Researcher: The target is an anti-sigma factor antagonist from an unclassified Streptomyces, possibly just one domain of it.

Target sequence: MSSNVAQENVTDGPDGLVAVTTVTGDLDAGTAPAVYRRALQAISRSPLLVLDLAGTTFCDSSGFNALLRLRRRAEESGGHVALAGPPAQVTRLLTLTGGNVIFPVYSDVAEARAGLLSRAGT

Starting minibinder sequence: SILIKLLKKLKKALEKLAKISKSDNVEALALFVRAFLKKDPDGSISKEFRDIFESQYENFKKDMAEDGEDENKEVKEAIELMEKVIEVFKEDD

A model of the two together, with the target as the first chain:
């Protein structure tokens, strides 16, 4: 039940701030609004967002809609959203909805962070 | 097939609606229908696909009503098409 938000504001160079929002438990109609609002605050500080889904137990269509909203907001600011460590149920939802084409998916936060920085730095 | 024809009509309706609506549920539903149409199904519909579609349908209706769009012509057309798709699901049971 811990939330790890790590950021570093780099004033020079190609490396930028990558925000991380951690999801634990269900991502559904009851929890998606709070996750969305927290992640939206993170996007306001950095349009490069990692959603750490390793602790997610279930995701439904409300959760998926929240991911799409976050993606749109990040892209409006010139950034991207990457997904880290989605468990099997979430991975299947992404496959069925086509989300696995829309979102870059990585095995963990470290790889997602590196992937977002590579896309932004070149 | 009748399902493929319905889904193609639904995709076009959602794409048209997406141009005039900023609703996340329109985008979500359009993406979902597009993903299904890109699959190469063997003619049966998985229970998981049906459950997701029906959940998306209920969320779409709820959000359109909350946004005051439930009398919009494009929204009504999309709802009608989704209901026809759900009827096809029942015939495949």
């Amino acid at each position: 039940m811990s939330s790890n938000v790590a950021q570093e504001n780099v004033t020079d160079g190609p490396d930028g701030l990558v925000a991380v929002t951690t999801v634990t438990g269900d991502l559904d109609a009851g929890t998606a609004p709070a996750v969305y609002r927290r992640a939206l605050q993170a996007i306001s500080r950095s349009p490069l967002l990692v959603l750490d889904l390793a602790g997610t137990t279930f995701c439904d269509s409300s959760g998926f809609n929240a991911l799409l909203r976050l993606r749109r907001r990040a892209e409006e600011s010139g950034g991207h959203v990457a997904l880290a460590g989605p468990p099997a149920q979430v991975t299947r939802l992404l496959t069925l909805t086509g989300g696995n084409v829309i979102f870059p998916v990585y095995s963990d936060v470290a790889e997602a962070r590196a992937g977002l920085l590579s896309r932004a730095g070149t | 097939s009748i399902l493929i024809k319905l889904l193609k009509k639904l995709k076009k309706a959602l794409e048209k609606l997406a141009k005039i609506s900023k609703s996340d549920n329109v985008e979500a539903l359009a993406l979902f229908v597009r993903a299904f149409l890109k699959k190469d199904p063997d003619g049966s519909i998985s229970k998981e696909f049906r459950d997701i579609f029906e959940s998306q349908y209920e969320n779409f209706k709820k959000d359109m009503a909350e946004d005051g769009e439930d009398e919009n012509k494009e929204v009504k057309e999309a709802i009608e098409l989704m209901e026809k798709v759900i009827e096809v699901f029942k015939e495949d049971d």

Modeller: All the structures and binding outcomes here come from computation, not measurement.

Researcher: The first round puts histidine in place of the binder's Lys22, in a loop, and leucine in place of Glu27, in its second helix. Does that sacrifice predicted binding strength?

Modeller: Yes, predicted strength is sacrificed. Neither the starting design nor this variant settles into a reliable position on the target, so there are no contacts to compare. Two charged side chains go at once, and their effects cannot be separated. The starting design remains the template, the best design so far, on which each new mutation is made.

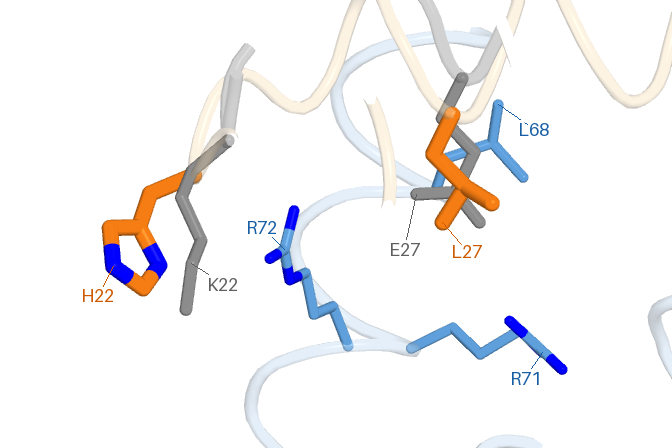
Histidine in place of Lys22 and leucine in place of Glu27 near the target's Leu68, Arg71 and Arg72, with old side chains gray, new ones orange and target residues blue. Dashes in these pictures mark polar contacts in a single prediction; the description keeps to bonds found in a majority of the models.

Researcher: Could glutamine in place of Leu31, in the binder's second helix, boost binding?

Modeller: No, it is predicted to reduce binding. Glutamine trades a greasy side chain for a polar amide, which is costly to bury without hydrogen-bonding partners. That may matter here, but the docking is uncertain with either residue.

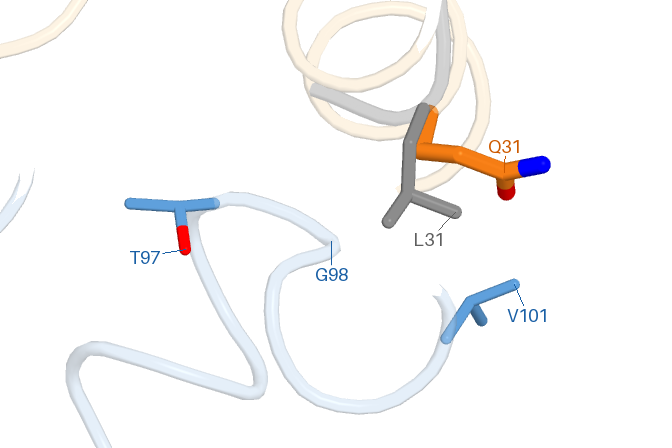
Glutamine in place of Leu31, with the target's Thr97, Gly98 and Val101 and the old binder overlaid on the new pose.

Researcher: What is the net effect of tryptophan in place of Glu48, in the binder's third helix?

Modeller: A net loss in predicted binding. A negative charge gives way to a large aromatic ring, and the binder still finds no dependable placement. No contacts are available to explain the loss.

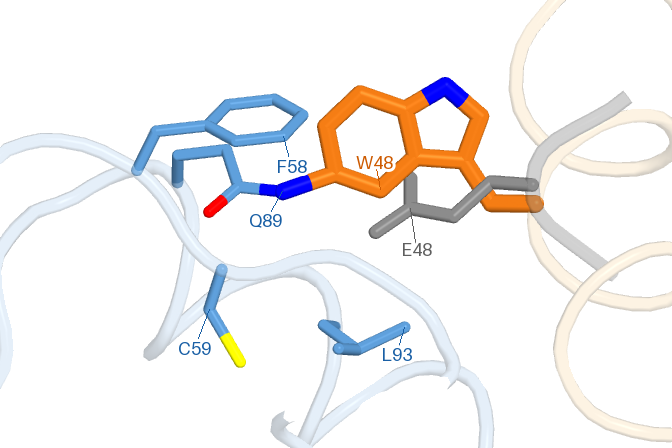
Tryptophan in place of Glu48, with the target's Phe58, Cys59, Gln89 and Leu93 and the old binder overlaid on the new pose.

Researcher: Weaker or stronger: the binder with methionine in place of Lys39, in its second helix?

Modeller: Weaker, by prediction. Methionine keeps a long, flexible chain but drops the positive charge. With both complexes poorly defined, I cannot tie the result to any interaction.

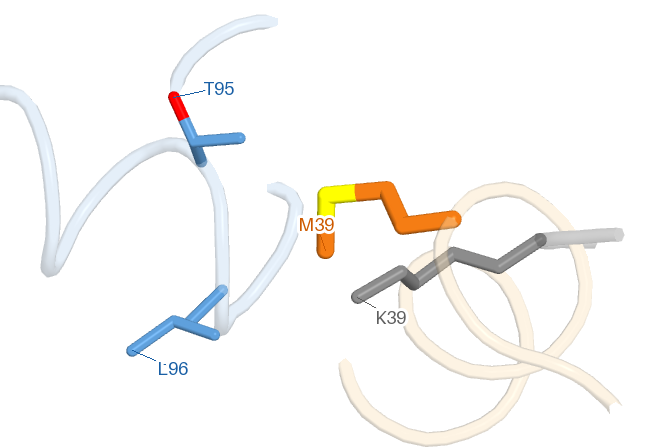
Methionine in place of Lys39, near the target's Thr95 and Leu96.

Researcher: What consequence does leucine in place of Ser21 have, in the loop after the binder's first helix?

Modeller: Predicted binding becomes weaker. A small polar residue turns into a larger hydrophobic one, which usually helps only if it has something to nestle against. The docking stays unresolved, so the cause is open.

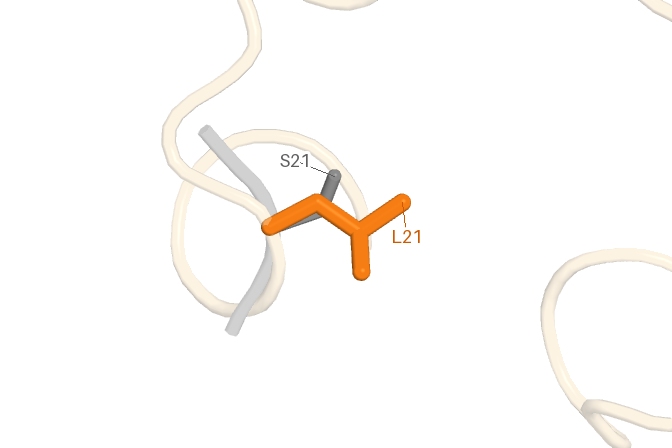
Leucine in place of Ser21, with the old binder overlaid on the new pose and no target residue near enough to draw.

Researcher: Categorise valine in place of Ile20, in the binder's first helix: affinity-enhancing, affinity-reducing or affinity-neutral.

Modeller: Roughly affinity-neutral in the predictions. Valine is isoleucine shortened by one carbon, and it makes no consistent contact with the target. A conservative change off the interface plausibly matters little, and it is not carried forward.

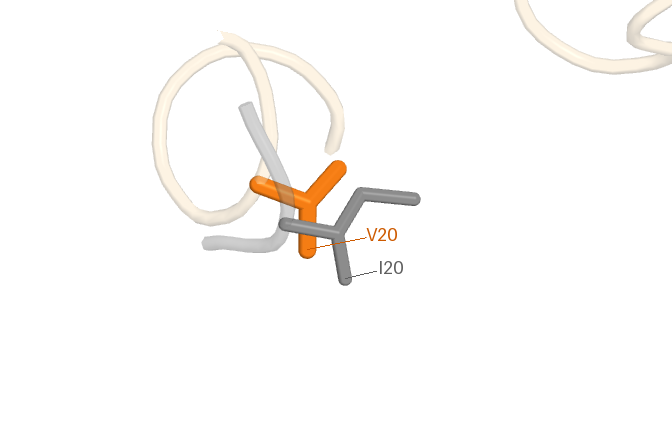
Valine in place of Ile20, with no target residue near enough to draw.

Researcher: Does leucine in place of the binder's Glu48 sacrifice binding strength?

Modeller: Yes, computed strength falls, and the placement is again unreliable. Leucine and tryptophan differ greatly in shape, yet both remove the carboxylate and both fare worse. That suggests the charge is useful in this part of the third helix.

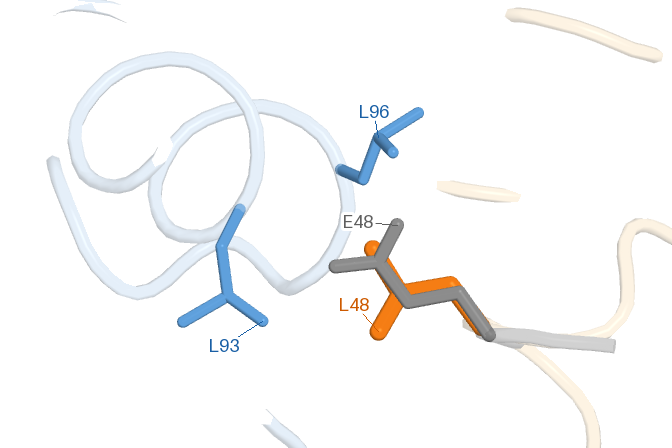
Leucine in place of Glu48, with the target's Leu93 and Leu96 and the old binder overlaid on the new pose.

Researcher: Could tryptophan in place of Asp24, at the start of the binder's second helix, boost binding?

Modeller: No, predicted binding stays about level. The template gives no trustworthy contacts for the aspartate, and the tryptophan only grazes the target's Arg72. An aromatic ring can stack against arginine, but so light a touch seems to add little. The template is unchanged.

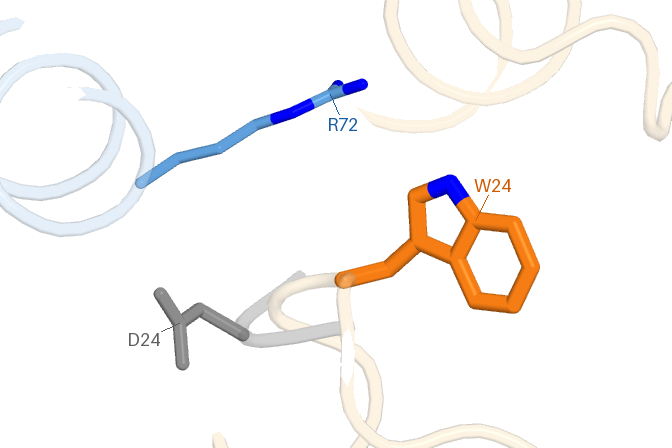
Tryptophan in place of Asp24, with the target's Arg72 and the old binder overlaid on the new pose.

Researcher: What is the net effect of serine in place of Leu31 together with tryptophan in place of Glu48, in the binder's second and third helices?

Modeller: A net loss in modelled binding, with no settled arrangement before or after. The tryptophan is already unfavourable alone, so this says little about the serine, except that it does not rescue the design.

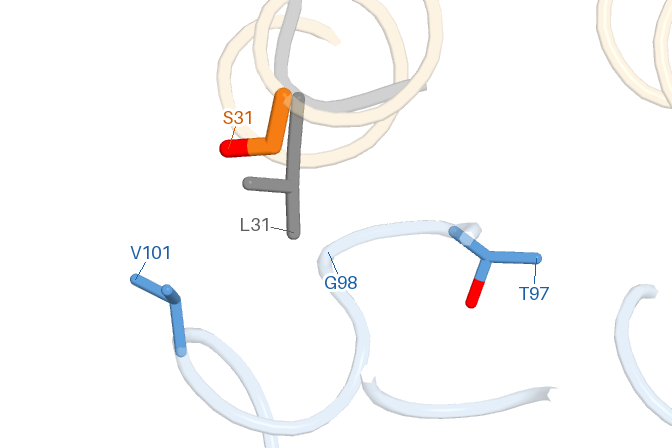
Serine in place of Leu31, with the target's Thr97, Gly98 and Val101 and the old binder overlaid on the new pose.

Researcher: Weaker or stronger: the binder with tryptophan in place of Ala28, in its second helix?

Modeller: Weaker, the predictions say. The ring needs far more room than alanine's methyl group, so crowding is conceivable. Neither complex is defined well enough to show it.

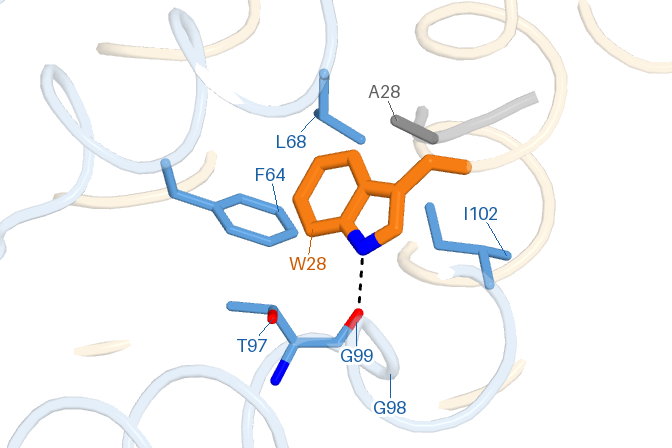
Tryptophan in place of Ala28, with the target's Phe64, Leu68, Thr97, Gly98, Gly99 and Ile102 and the old binder overlaid on the new pose.

Researcher: What consequence does threonine in place of Ser55 have, in the binder's third helix?

Modeller: Binding is expected to become weaker. Threonine keeps the hydroxyl but branches next to the backbone, which helices tend to accommodate less well. That is only a possible cause, since the docking remains uncertain.

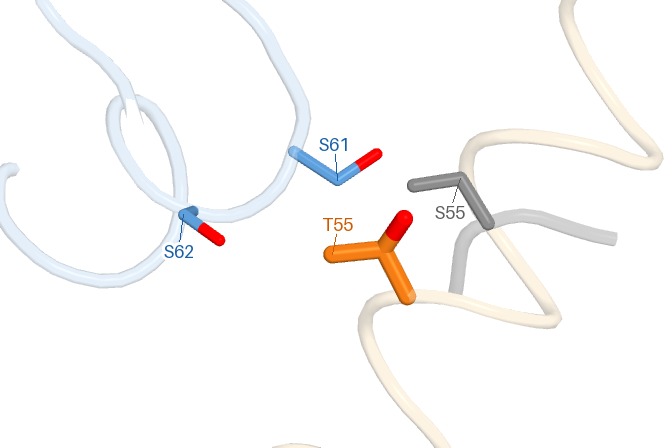
Threonine in place of Ser55, near the target's Ser61 and Ser62.

Researcher: Categorise glycine in place of Ala28 combined with alanine in place of Leu31, both in the binder's second helix.

Modeller: Affinity-reducing, as computed. The pair strips hydrophobic surface from neighbouring turns, and glycine tends to loosen a helix. Either could contribute, and there is no reliable pose to distinguish them.

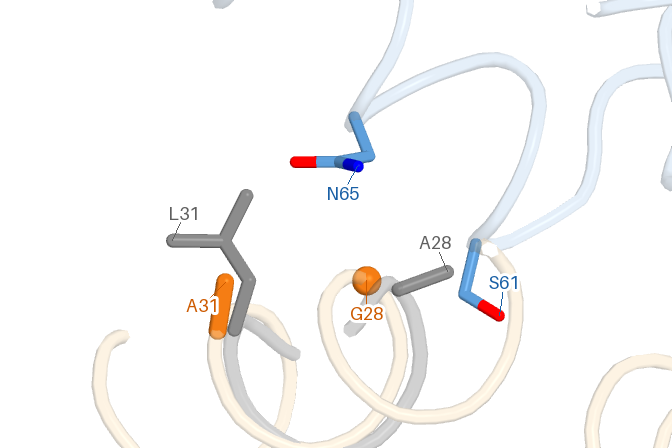
Glycine in place of Ala28 and alanine in place of Leu31, with the target's Ser61 and Asn65 and the old binder overlaid on the new pose.

Researcher: Does alanine in place of the binder's Asp24 sacrifice binding strength?

Modeller: No, predicted strength improves. Where the template has no dependable placement, Ala24 now rests against the target's Arg69. Tryptophan also removes the charge here without a gain, so losing the aspartate is probably not the whole story. I infer that a small, helix-friendly side chain lets the start of the second helix sit close to the target. This variant becomes the template.

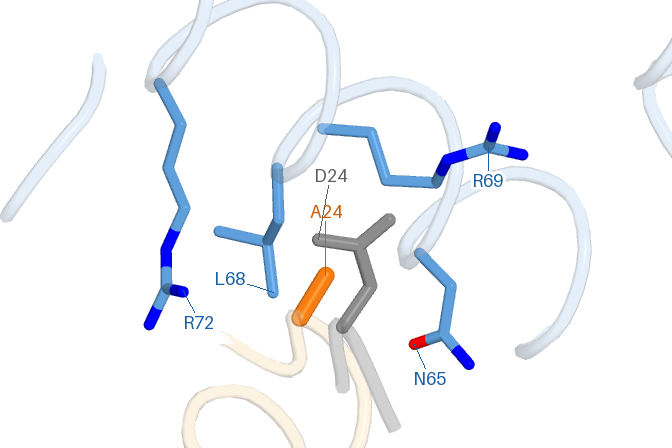
Alanine in place of Asp24, with the target's Asn65, Leu68, Arg69 and Arg72.

Researcher: Could leucine in place of Asn59, in the binder's third helix, boost binding?

Modeller: Yes, the predicted boost is large. The asparagine only brushes the target's Ser61, Ser62 and Asn65, whereas leucine packs against Ser61. Although those neighbours are polar, the amide forms no steady hydrogen bond with them, so a snug nonpolar contact may be worth more. Leucine also favours a helix more than asparagine does. It joins Ala24 in the template.

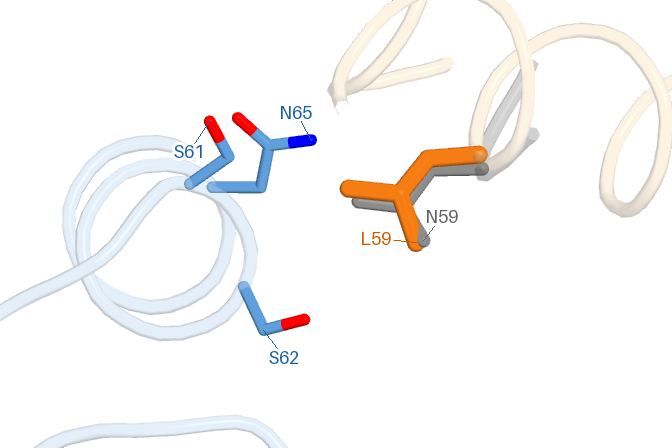
Leucine in place of Asn59, with the target's Ser61, Ser62 and Asn65.

Researcher: What is the net effect of asparagine in place of Ala35, in the binder's second helix, with histidine in place of Phe49, in its third?

Modeller: A net gain in predicted binding. Ala35 only skims the target's Leu96, Thr97 and Gly98. Asn35 hydrogen-bonds to the backbone of Thr95 and Leu96 and lies against Thr97 and Gly98. That is the end of a target helix, where backbone carbonyls often lack partners and an amide can supply one. Phe49 has no lasting target contact, while His49 packs against the target's Leu96.

Elsewhere, the binder's Ile52 gains contact with the target's Thr97, its Phe32 loses contact with that residue, and its Glu48 stops packing against the target's Arg92. The mutations arrive together, so neither can take the credit alone. Both enter the template.

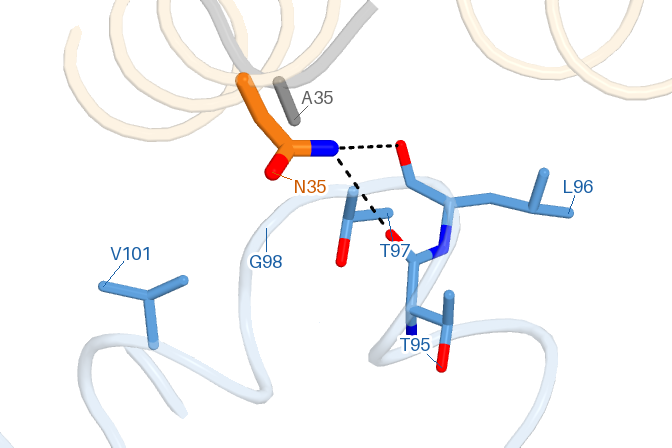
Asparagine in place of Ala35, with the target's Thr95, Leu96, Thr97, Gly98 and Val101.

Researcher: Weaker or stronger: the binder with aspartate in place of Glu48 and methionine in place of Gln56, both in its third helix?

Modeller: Weaker, as modelled. Like the glutamate, Asp48 forms a salt bridge with the target's Arg92 and packs against Leu96. Gln56 lies against the target's Ser61 and hydrogen-bonds to Asn65, and methionine gives these up to touch Phe64 and Thr97. The binder's Ile52 also loses its contact with Thr97. The lost hydrogen bond and displaced packing are plausible causes, but the shorter aspartate cannot be ruled out. The template stands.

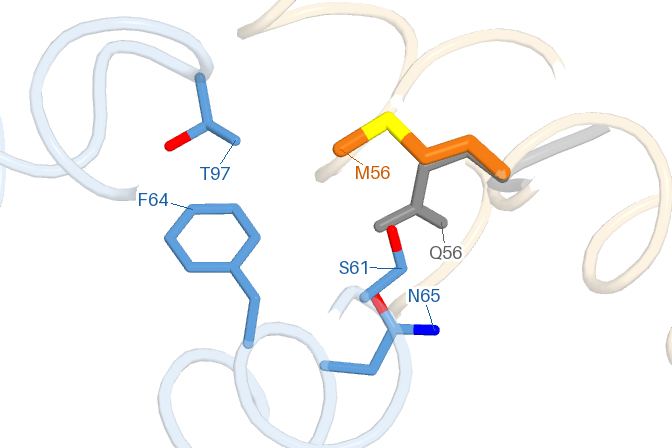
Methionine in place of Gln56, with the target's Ser61, Phe64, Asn65 and Thr97.

Researcher: What consequence does threonine in place of the binder's Leu31 have?

Modeller: Predicted binding becomes much weaker. From the second helix, leucine reaches the target's Phe64, Gly98 and Ile102, while threonine retains only Gly98. It seems too short and polar to cover that hydrophobic patch. Glutamine's earlier loss also fits a need for a sizeable nonpolar side chain, as do the paired mutations with serine and alanine, though less directly. Leu31 stays.

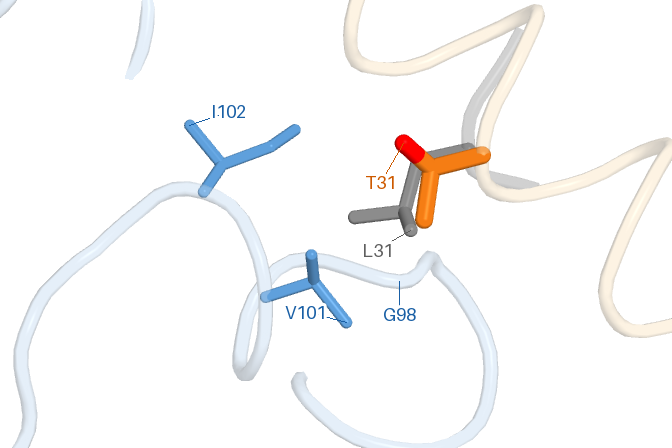
Threonine in place of Leu31, with the target's Gly98, Val101 and Ile102 and the old binder overlaid on the new pose.

Researcher: Which design is best overall?

Modeller: The one with alanine in place of Asp24, asparagine in place of Ala35, histidine in place of Phe49 and leucine in place of Asn59. It is predicted to bind far better than the start, and its interface is modelled with confidence.

Final sequence: SILIKLLKKLKKALEKLAKISKSANVEALALFVRNFLKKDPDGSISKEHRDIFESQYELFKKDMAEDGEDENKEVKEAIELMEKVIEVFKEDD

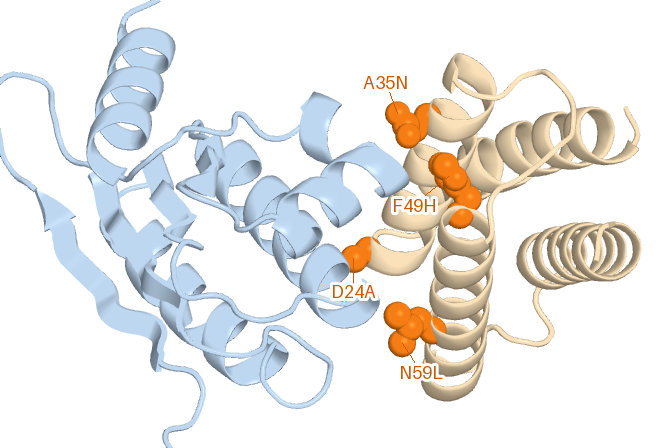
The whole final complex, with the target pale blue, the binder pale orange and side chains that differ from the start as orange spheres.

Researcher: What does this target want from a binder?

Modeller: The predictions favour a hydrophobic centre with well-placed polar groups around it, presented by the binder's second and third helices. In the centre, the binder's Leu31 covers the target's Phe64, Gly98 and Ile102, with a small Ala28 also against Phe64. The binder's Phe32, His49 and Ile52 gather around the target's Leu96, and Ile52 extends to Leu93 and Thr97. Nearby, they favour an amide at binder position 35 to meet the target's backbone, though it is tested only alongside His49.

Along the target helix running from Ser61 to Arg72, they favour a small residue at binder position 24, against Asn65 and Arg69, and leucine at 59, against Ser61. The binder's Asn25 and Gln56 hydrogen-bond to Asn65, and its Ser55 to Ser61. Acidic side chains meet the target's arginines: Glu48 pairs with Arg92, and Glu27 with Arg72, which also hydrogen-bonds to the backbone of the binder's Lys22.

The predictions argue against a short or polar residue at binder position 31, a bulky ring at 28, threonine at 55 and hydrophobic replacements for Ser21, Lys39 or Glu48. Changes that remove Glu27 or Gln56 also deserve caution, although each fares worse only as part of a pair.